Interviewer: The target is an F5/8 type C domain-containing protein from Terriglobia, possibly just one domain of it: MAPAFLLPESTAREGGQGPEFRLDAHTRQPLLLTLGINRILEQESLEVSVWGSCDGKEWRPLVAFPPKSYCGKYHLTLDLARHSDVAMLRAQWTMSRWDQDRPQPLFGFYVYAEELQLHVAGAA

The starting binder is a nanobody, numbered sequentially along its chain: EVQLVESGGGVVQPGGSLRLSCVASRITYELNAIAWYRQTPGNQRDWLATIFISGTSFYADSVKGRFTVSRDNAKNTVYLQMNSLRPEDTALYYCRDVADDYWGQGTLVTVSS

Folding the sequences together gives this model.
Amino acid sequence: MAPAFLLPESTAREGGQGPEFRLDAHTRQPLLLTLGINRILEQESLEVSVWGSCDGKEWRPLVAFPPKSYCGKYHLTLDLARHSDVAMLRAQWTMSRWDQDRPQPLFGFYVYAEELQLHVAGAA
Amino acid sequence: EVQLVESGGGVVQPGGSLRLSCVASRITYELNAIAWYRQTPGNQRDWLATIFISGTSFYADSVKGRFTVSRDNAKNTVYLQMNSLRPEDTALYYCRDVADDYWGQGTLVTVSS
């Protein structure tokens, strides 16, 4: 698949989900997922996960970034070969609040996906 | 090497309850996001529920309202509470550490009179 944003840069104050992204029918390579967090107003945590579905109706989580409380770029690998029934992906996120009296958090972030190139010495 | 270990399976009557547990084979291995699956003979494993480190949980529609996944991070244990069990819930139940992709051996649940 060509590199793409599963979630274009977004600003959020509560949990949510991104648009559905359809995979190429022959995508078998692992994906490198990048969570970029470029803005945080309150120091709470953002939990981002990537979900898969075969038909857009039933979704299940495939991989989840650990909770993040700092700006930065974070990476995970998603091995689609272990999820051969999955035809589409969607980013989802939640936010942890310690106390209901605090101001709502704000996170500016994106989720980017690209094929992980695996270079194996001597393979051929 | 780390393996996941399920326990708590058994025989129960329809309408009954069971609680399954998932632990790591090594006490020092901290569980990450854990998913529960079940499988009947000749079929693929079906996803049931996932719980993240934060405690955030998601459920398949087929078990929503009847099953509850939970975790006790101090005990490094994940639970699946199954209520209002039906004969169609009879299956081999697995936990899976999604981040590291470790599976357990499964624990059998039989719902019958």
């Amino acid at each position: 698949m060509a590199p793409a944003f599963l979630l274009p840069e977004s600003t959020a104050r509560e949990g949510g989900q991104g648009p559905e992204f359809r995979l190429d029918a022959h995508t078998r390579q692992p994906l490198l997922l990048t969570l970029g967090i470029n803005r945080i107003l309150e120091q709470e945590s953002l939990e981002v996960s990537v979900w898969g579905s075969c038909d857009g109706k039933e979704w299940r989580p495939l991989v989840a970034f650990p909770p993040k409380s700092y700006c930065g770029k974070y990476h995970l690998t998603l091995d689609l070969a272990r999820h051969s029934d999955v035809a589409m992906l969607r980013a989802q996120w939640t936010m942890s609040r310690w106390d209901q009296d605090r101001p709502q958090p704000l996170f500016g972030f994106y989720v980017y996906a690209e094929e992980l190139q695996l270079h194996v010495a001597g393979a051929a | 090497e780390v393996q996941l270990v399920e326990s708590g399976g058994g025989v129960v009557q329809p309408g009954g309850s069971l609680r399954l547990s998932c632990v790591a084979s090594r006490i020092t291995y901290e569980l990450n996001a854990i998913a529960w699956y079940r499988q009947t003979p000749g079929n693929q494993r079906d996803w049931l529920a996932t719980i993240f480190i934060s405690g955030t949980s998601f459920y398949a529609d087929s078990v929503k309202g009847r099953f509850t996944v939970s975790r006790d991070n101090a005990k490094n244990t994940v639970y699946l509470q199954m209520n209002s069990l039906r004969p169609e819930d009879t299956a081999l139940y697995y936990c899976r550490d999604v981040a590291d992709d470790y599976w357990g051996q499964g624990t059998l649940v039989t719902v019958s009179s």

How does it sit?

Designer: Mostly against the target's strands. In the binder's CDR2, Thr50, Phe52 and Phe58 cover target Ser49, Trp51, Pro61 and Ala64, while Ser54 hydrogen-bonds to Glu47. Framework Trp47 rests on target Arg60 and Pro61, and CDR3's Asp101 forms a salt bridge with target Arg82. Like charges also meet: binder Asp61 near target Glu58, and binder Arg96 near Arg82. Every structure and every shift in binding here comes from computation, not measurement.

Interviewer: Each step mutates the binder and is compared with the best design so far, the reference. What does threonine in place of Ser54 do?

Designer: It underperforms in silico. Serine hydrogen-bonds to target Glu47, whereas the variant has no reliable pose. Threonine keeps the hydroxyl, so its extra methyl may be the difficulty.

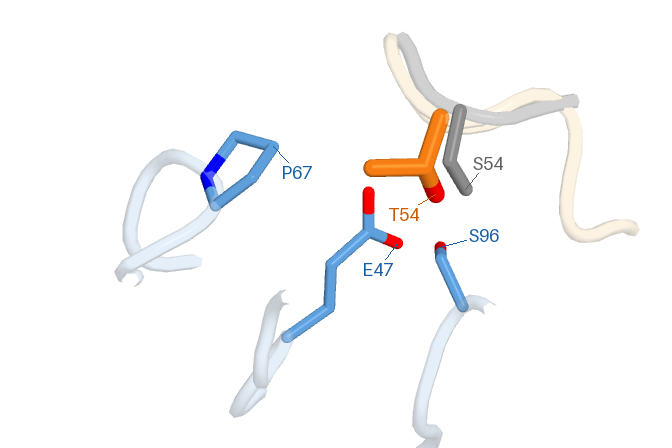
Threonine in place of Ser54, overlaid on the earlier pose, with the old side chain gray, the new one orange and target Glu47, Pro67 and Ser96 blue. Here and below, any dashes link polar atoms that lie close in one sampled model; the text goes by what most predictions agree on, which may be fewer bonds.

Interviewer: And leucine in place of Phe52?

Designer: Predicted affinity falls. The ring lies against target Ser49, Pro61 and Ala64, and without it the placement becomes uncertain. Leucine is hydrophobic too, but probably cannot match that flat surface.

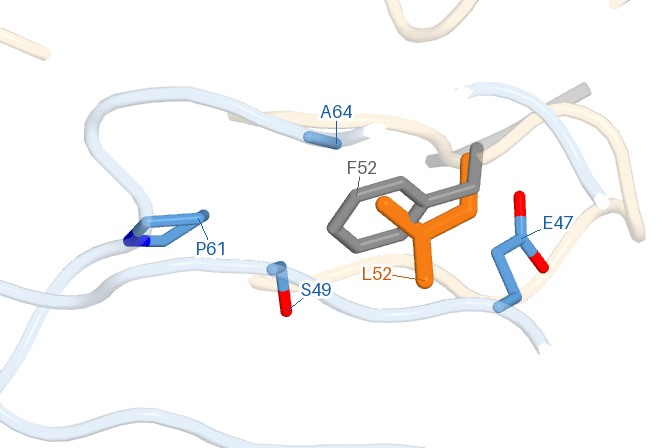
Leucine in place of Phe52, near target Glu47, Ser49, Pro61 and Ala64.

Interviewer: What about glycine in place of Ser54?

Designer: Predicted affinity holds about level, so the reference stays. Glycine loses the bond to target Glu47 and makes no lasting contact. That bond seems dispensable here, which suggests threonine's trouble is its branched shape.

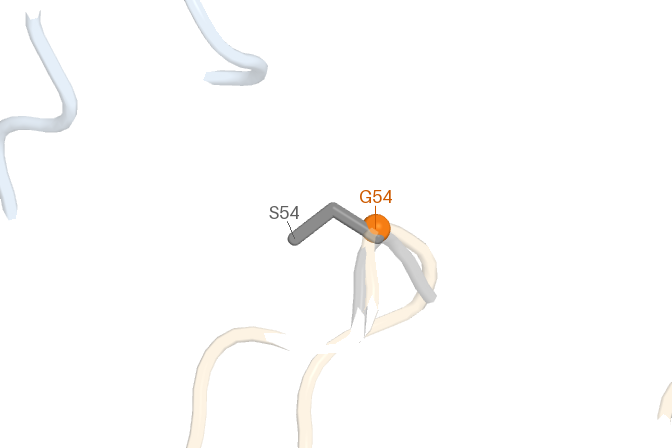
Glycine in place of Ser54, with the old binder overlaid on the new pose.

Interviewer: Isoleucine in place of Phe58?

Designer: That mutation underperforms in silico. Phenylalanine leans on target Trp51, while the isoleucine variant cannot be placed with confidence. Hydrophobicity alone apparently isn't enough.

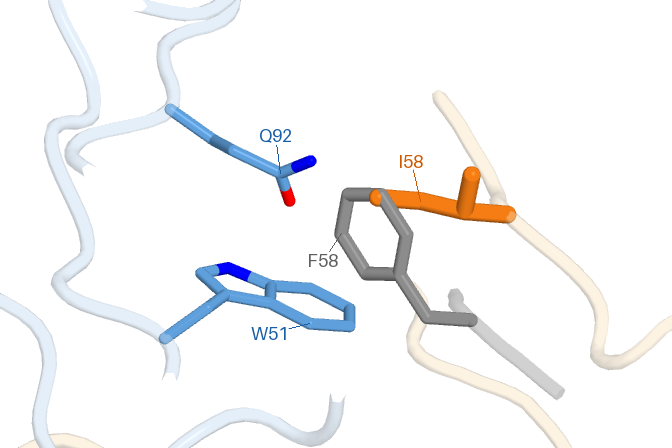
Isoleucine in place of Phe58, beside target Trp51 and Gln92.

Interviewer: How about threonine in place of Phe58?

Designer: Predicted affinity rises sharply, and this becomes the reference. Threonine still touches target Trp51, but the binder shifts. Its Phe52 leaves Ala64 and reaches Trp51, its Ile53 gains packing and a backbone hydrogen bond with Glu47, and its Thr50 eases off Pro61. The benefit may come from this reseating, which a smaller, more polar side chain could permit.

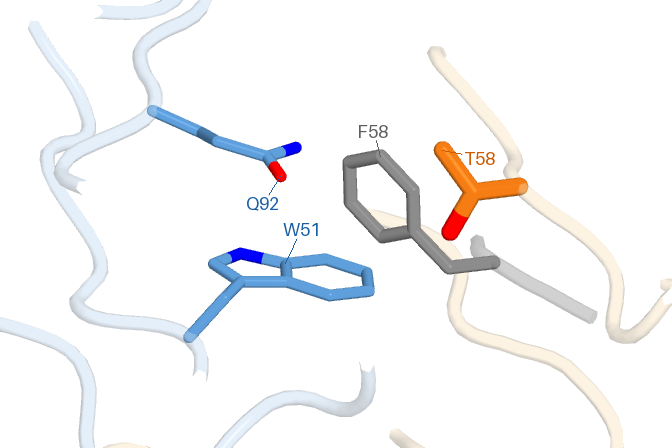
Threonine in place of Phe58, beside target Trp51 and Gln92.

Interviewer: What happens with arginine in place of Ile53?

Designer: It outperforms the reference in silico and is carried forward. Both residues pack against target Glu47 and Pro67 and bond to Glu47 through the backbone, so the contacts don't explain the gain. A positive charge near the glutamate may help, though no salt bridge appears.

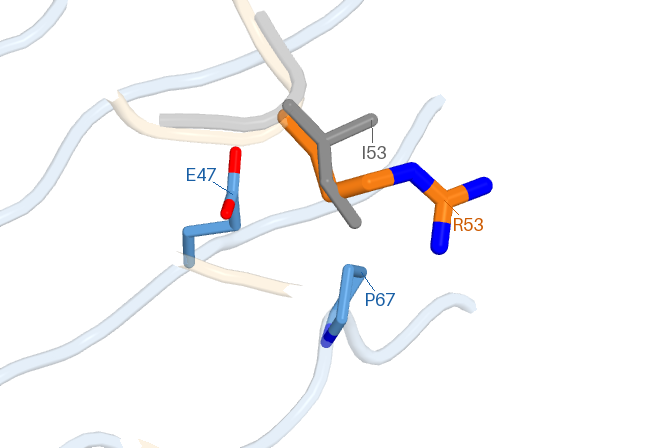
Arginine in place of Ile53, with target Glu47 and Pro67.

Interviewer: On this reference, what does leucine in place of Phe52 give?

Designer: A steep fall in predicted affinity. The ring now spans target Glu47, Ser49 and Trp51, and leucine yields no dependable pose, presumably because it covers that patch poorly.

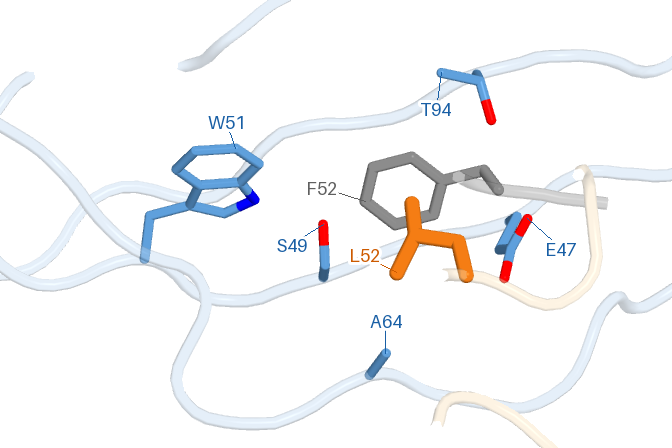
Leucine in place of Phe52, among target Glu47, Ser49, Trp51, Ala64 and Thr94.

Interviewer: And histidine in place of Phe52?

Designer: It underperforms in silico. Histidine touches target Thr94 instead of Glu47, Ser49 and Trp51. A smaller, more polar ring seems only a partial substitute.

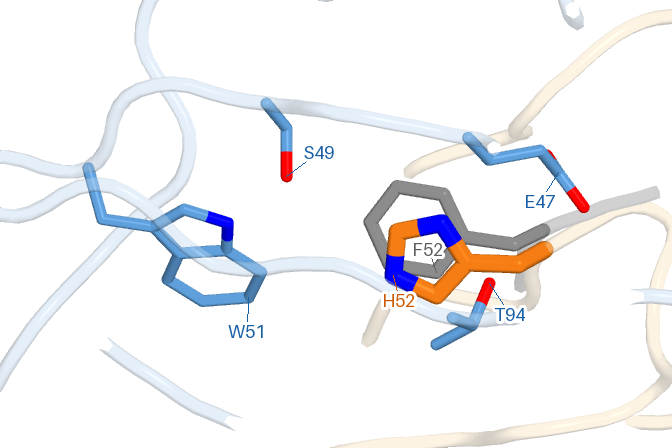
Histidine in place of Phe52, with target Glu47, Ser49, Trp51 and Thr94.

Interviewer: Asparagine in place of Phe52?

Designer: Predicted affinity drops a long way. No convincing pose remains once the ring's packing on that patch is removed. A short amide probably offers too little nonpolar surface.

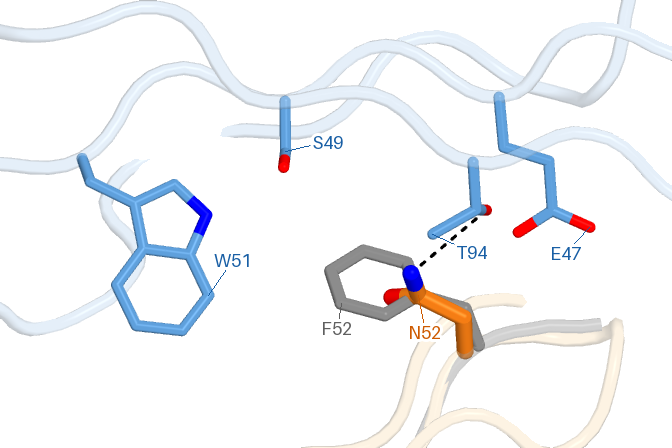
Asparagine in place of Phe52, with target Glu47, Ser49, Trp51 and Thr94.

Interviewer: Turning to CDR3, what about threonine in place of Asp101?

Designer: The variant badly underperforms in silico. Aspartate pairs with target Arg82, but neutral threonine cannot make a salt bridge, and the binder's position becomes doubtful.

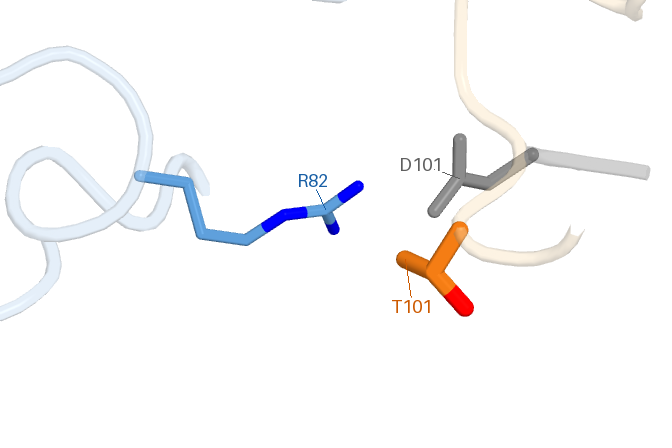
Threonine in place of Asp101, overlaid on the earlier pose beside target Arg82.

Interviewer: And glycine in place of Asp101?

Designer: Predicted affinity again falls heavily. Glycine only grazes target Arg82. Binder Phe52 and Thr58 pick up target Pro61, and Asp61 gains a backbone hydrogen bond to Glu58, while Trp47 loses its contact with Trp51. Both mutations remove the charge, which suggests the salt bridge is an anchor.

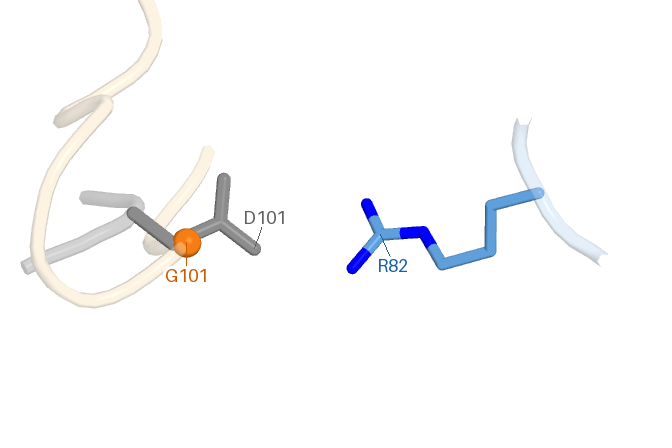
Glycine in place of Asp101, beside target Arg82.

Interviewer: Back in CDR2, how does isoleucine in place of Thr56 fare?

Designer: Far below the reference in predicted affinity. Either residue packs against target Thr94, but with isoleucine, binder Ser54 loses a hydrogen bond to Thr94 and Trp47 comes off target Trp51, although Phe52 gains Pro61. A larger side chain without a hydroxyl may unsettle this polar spot.

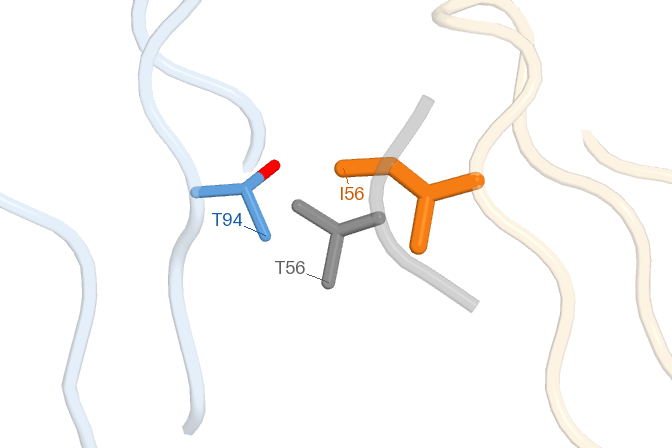
Isoleucine in place of Thr56, against target Thr94.

Interviewer: What about tyrosine in place of Thr58?

Designer: Predicted affinity rises, making this the reference. Tyrosine packs on target Trp51 as threonine does, perhaps more broadly. Small size therefore can't be the whole story. Both favored residues carry a hydroxyl that phenylalanine and isoleucine lack, so polarity may matter, though no hydrogen bond shows it.

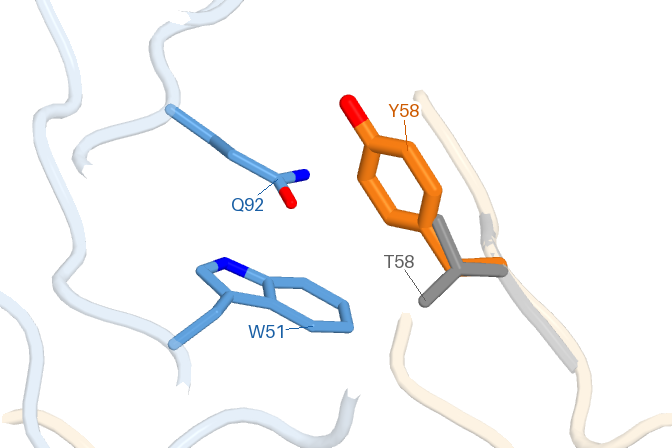
Tyrosine in place of Thr58, beside target Trp51 and Gln92.

Interviewer: Arginine in place of Val98?

Designer: It underperforms by a wide margin in silico. This CDR3 valine nestles against target Val63 and Ala64, and arginine leaves the pose unresolved. A long, charged side chain is probably ill suited to that nonpolar patch.

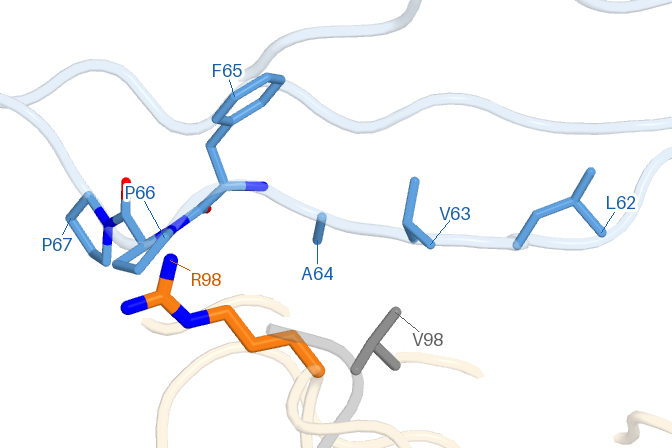
Arginine in place of Val98, overlaid on the earlier pose along target Leu62 to Pro67.

Interviewer: With Tyr58 present, what does leucine in place of Phe52 do?

Designer: Predicted affinity falls. Phenylalanine touches target Glu47, Ser49, Trp51 and Thr94, while leucine keeps only Glu47. Binder Ser54 and Thr56 lose their hydrogen bonds to Thr94, and Trp47 loses Trp51. In exchange, Ser54 bonds to Glu47 and Thr50 meets Pro61. The ring seems to position its neighbors too.

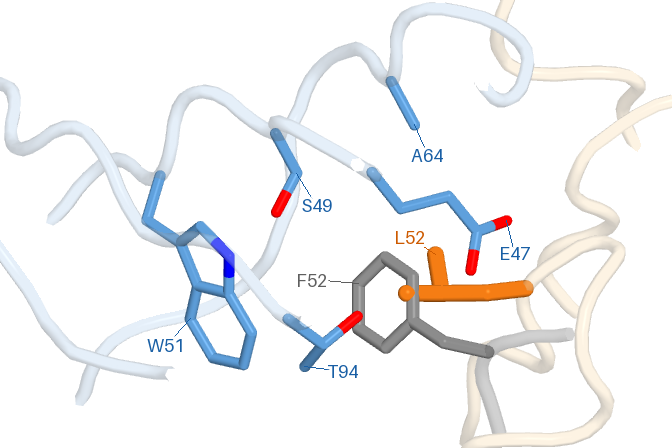
Leucine in place of Phe52, among target Glu47, Ser49, Trp51, Ala64 and Thr94.

Interviewer: And tryptophan in place of Thr50?

Designer: There is a large drop in predicted affinity. Threonine just brushes target Pro61, and tryptophan produces no trustworthy pose. Its double ring may be too big for the gap.

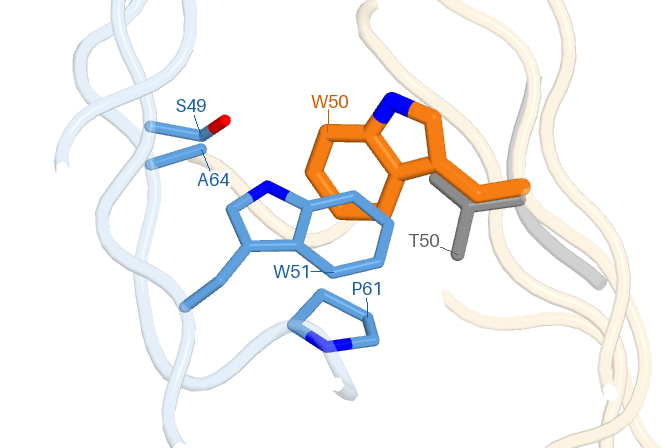
Tryptophan in place of Thr50, near target Ser49, Trp51, Pro61 and Ala64.

Interviewer: What about phenylalanine in place of Thr50?

Designer: It outperforms the reference in silico and is kept. Where threonine hardly reaches target Pro61, phenylalanine packs against both Pro61 and Trp51, and binder Phe52 trades Trp51 for Trp93. A single ring appears to fill the space without overcrowding it.

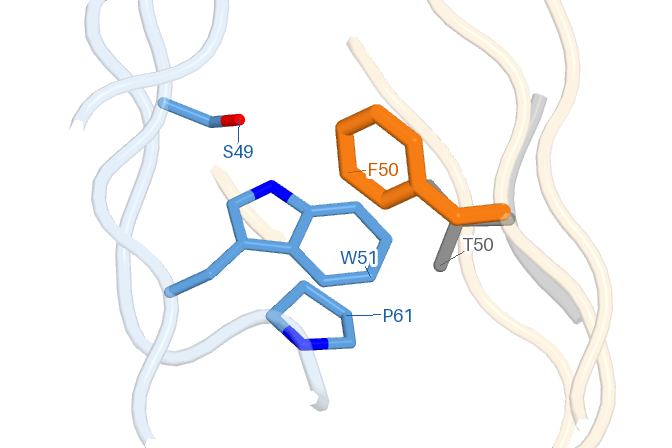
Phenylalanine in place of Thr50, near target Ser49, Trp51 and Pro61.

Interviewer: Which design is best overall?

Designer: That last one, with Phe50, Arg53 and Tyr58. It far outperforms the start in silico, and its modelled interface is confident. Its sequence is: EVQLVESGGGVVQPGGSLRLSCVASRITYELNAIAWYRQTPGNQRDWLAFIFRSGTSYYADSVKGRFTVSRDNAKNTVYLQMNSLRPEDTALYYCRDVADDYWGQGTLVTVSS

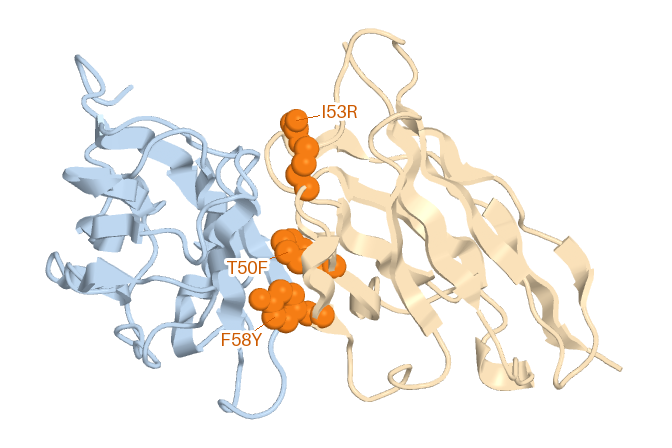
The final complex, with the target pale blue, the binder pale orange and side chains that differ from the start as orange spheres.

Interviewer: So what does this target want from a binder?

Designer: The predictions favor aromatic packing across its strands. Binder Trp47, Phe50 and Tyr58 gather around target Trp51, with the first two also on Pro61, while Phe52 covers Glu47, Ser49, Trp93 and Thr94. Alongside, they favor Arg53 near target Glu47 and Pro67, a small polar Thr56 on Thr94, a compact nonpolar Val98 on Val63 and Ala64, and an acidic residue at 101 facing Arg82.

They argue against tryptophan at binder position 50, leucine or polar replacements at 52, isoleucine at 56 or 58, arginine at 98 and losing the charge at 101. In the starting design, position 54 tolerates glycine but not branched threonine.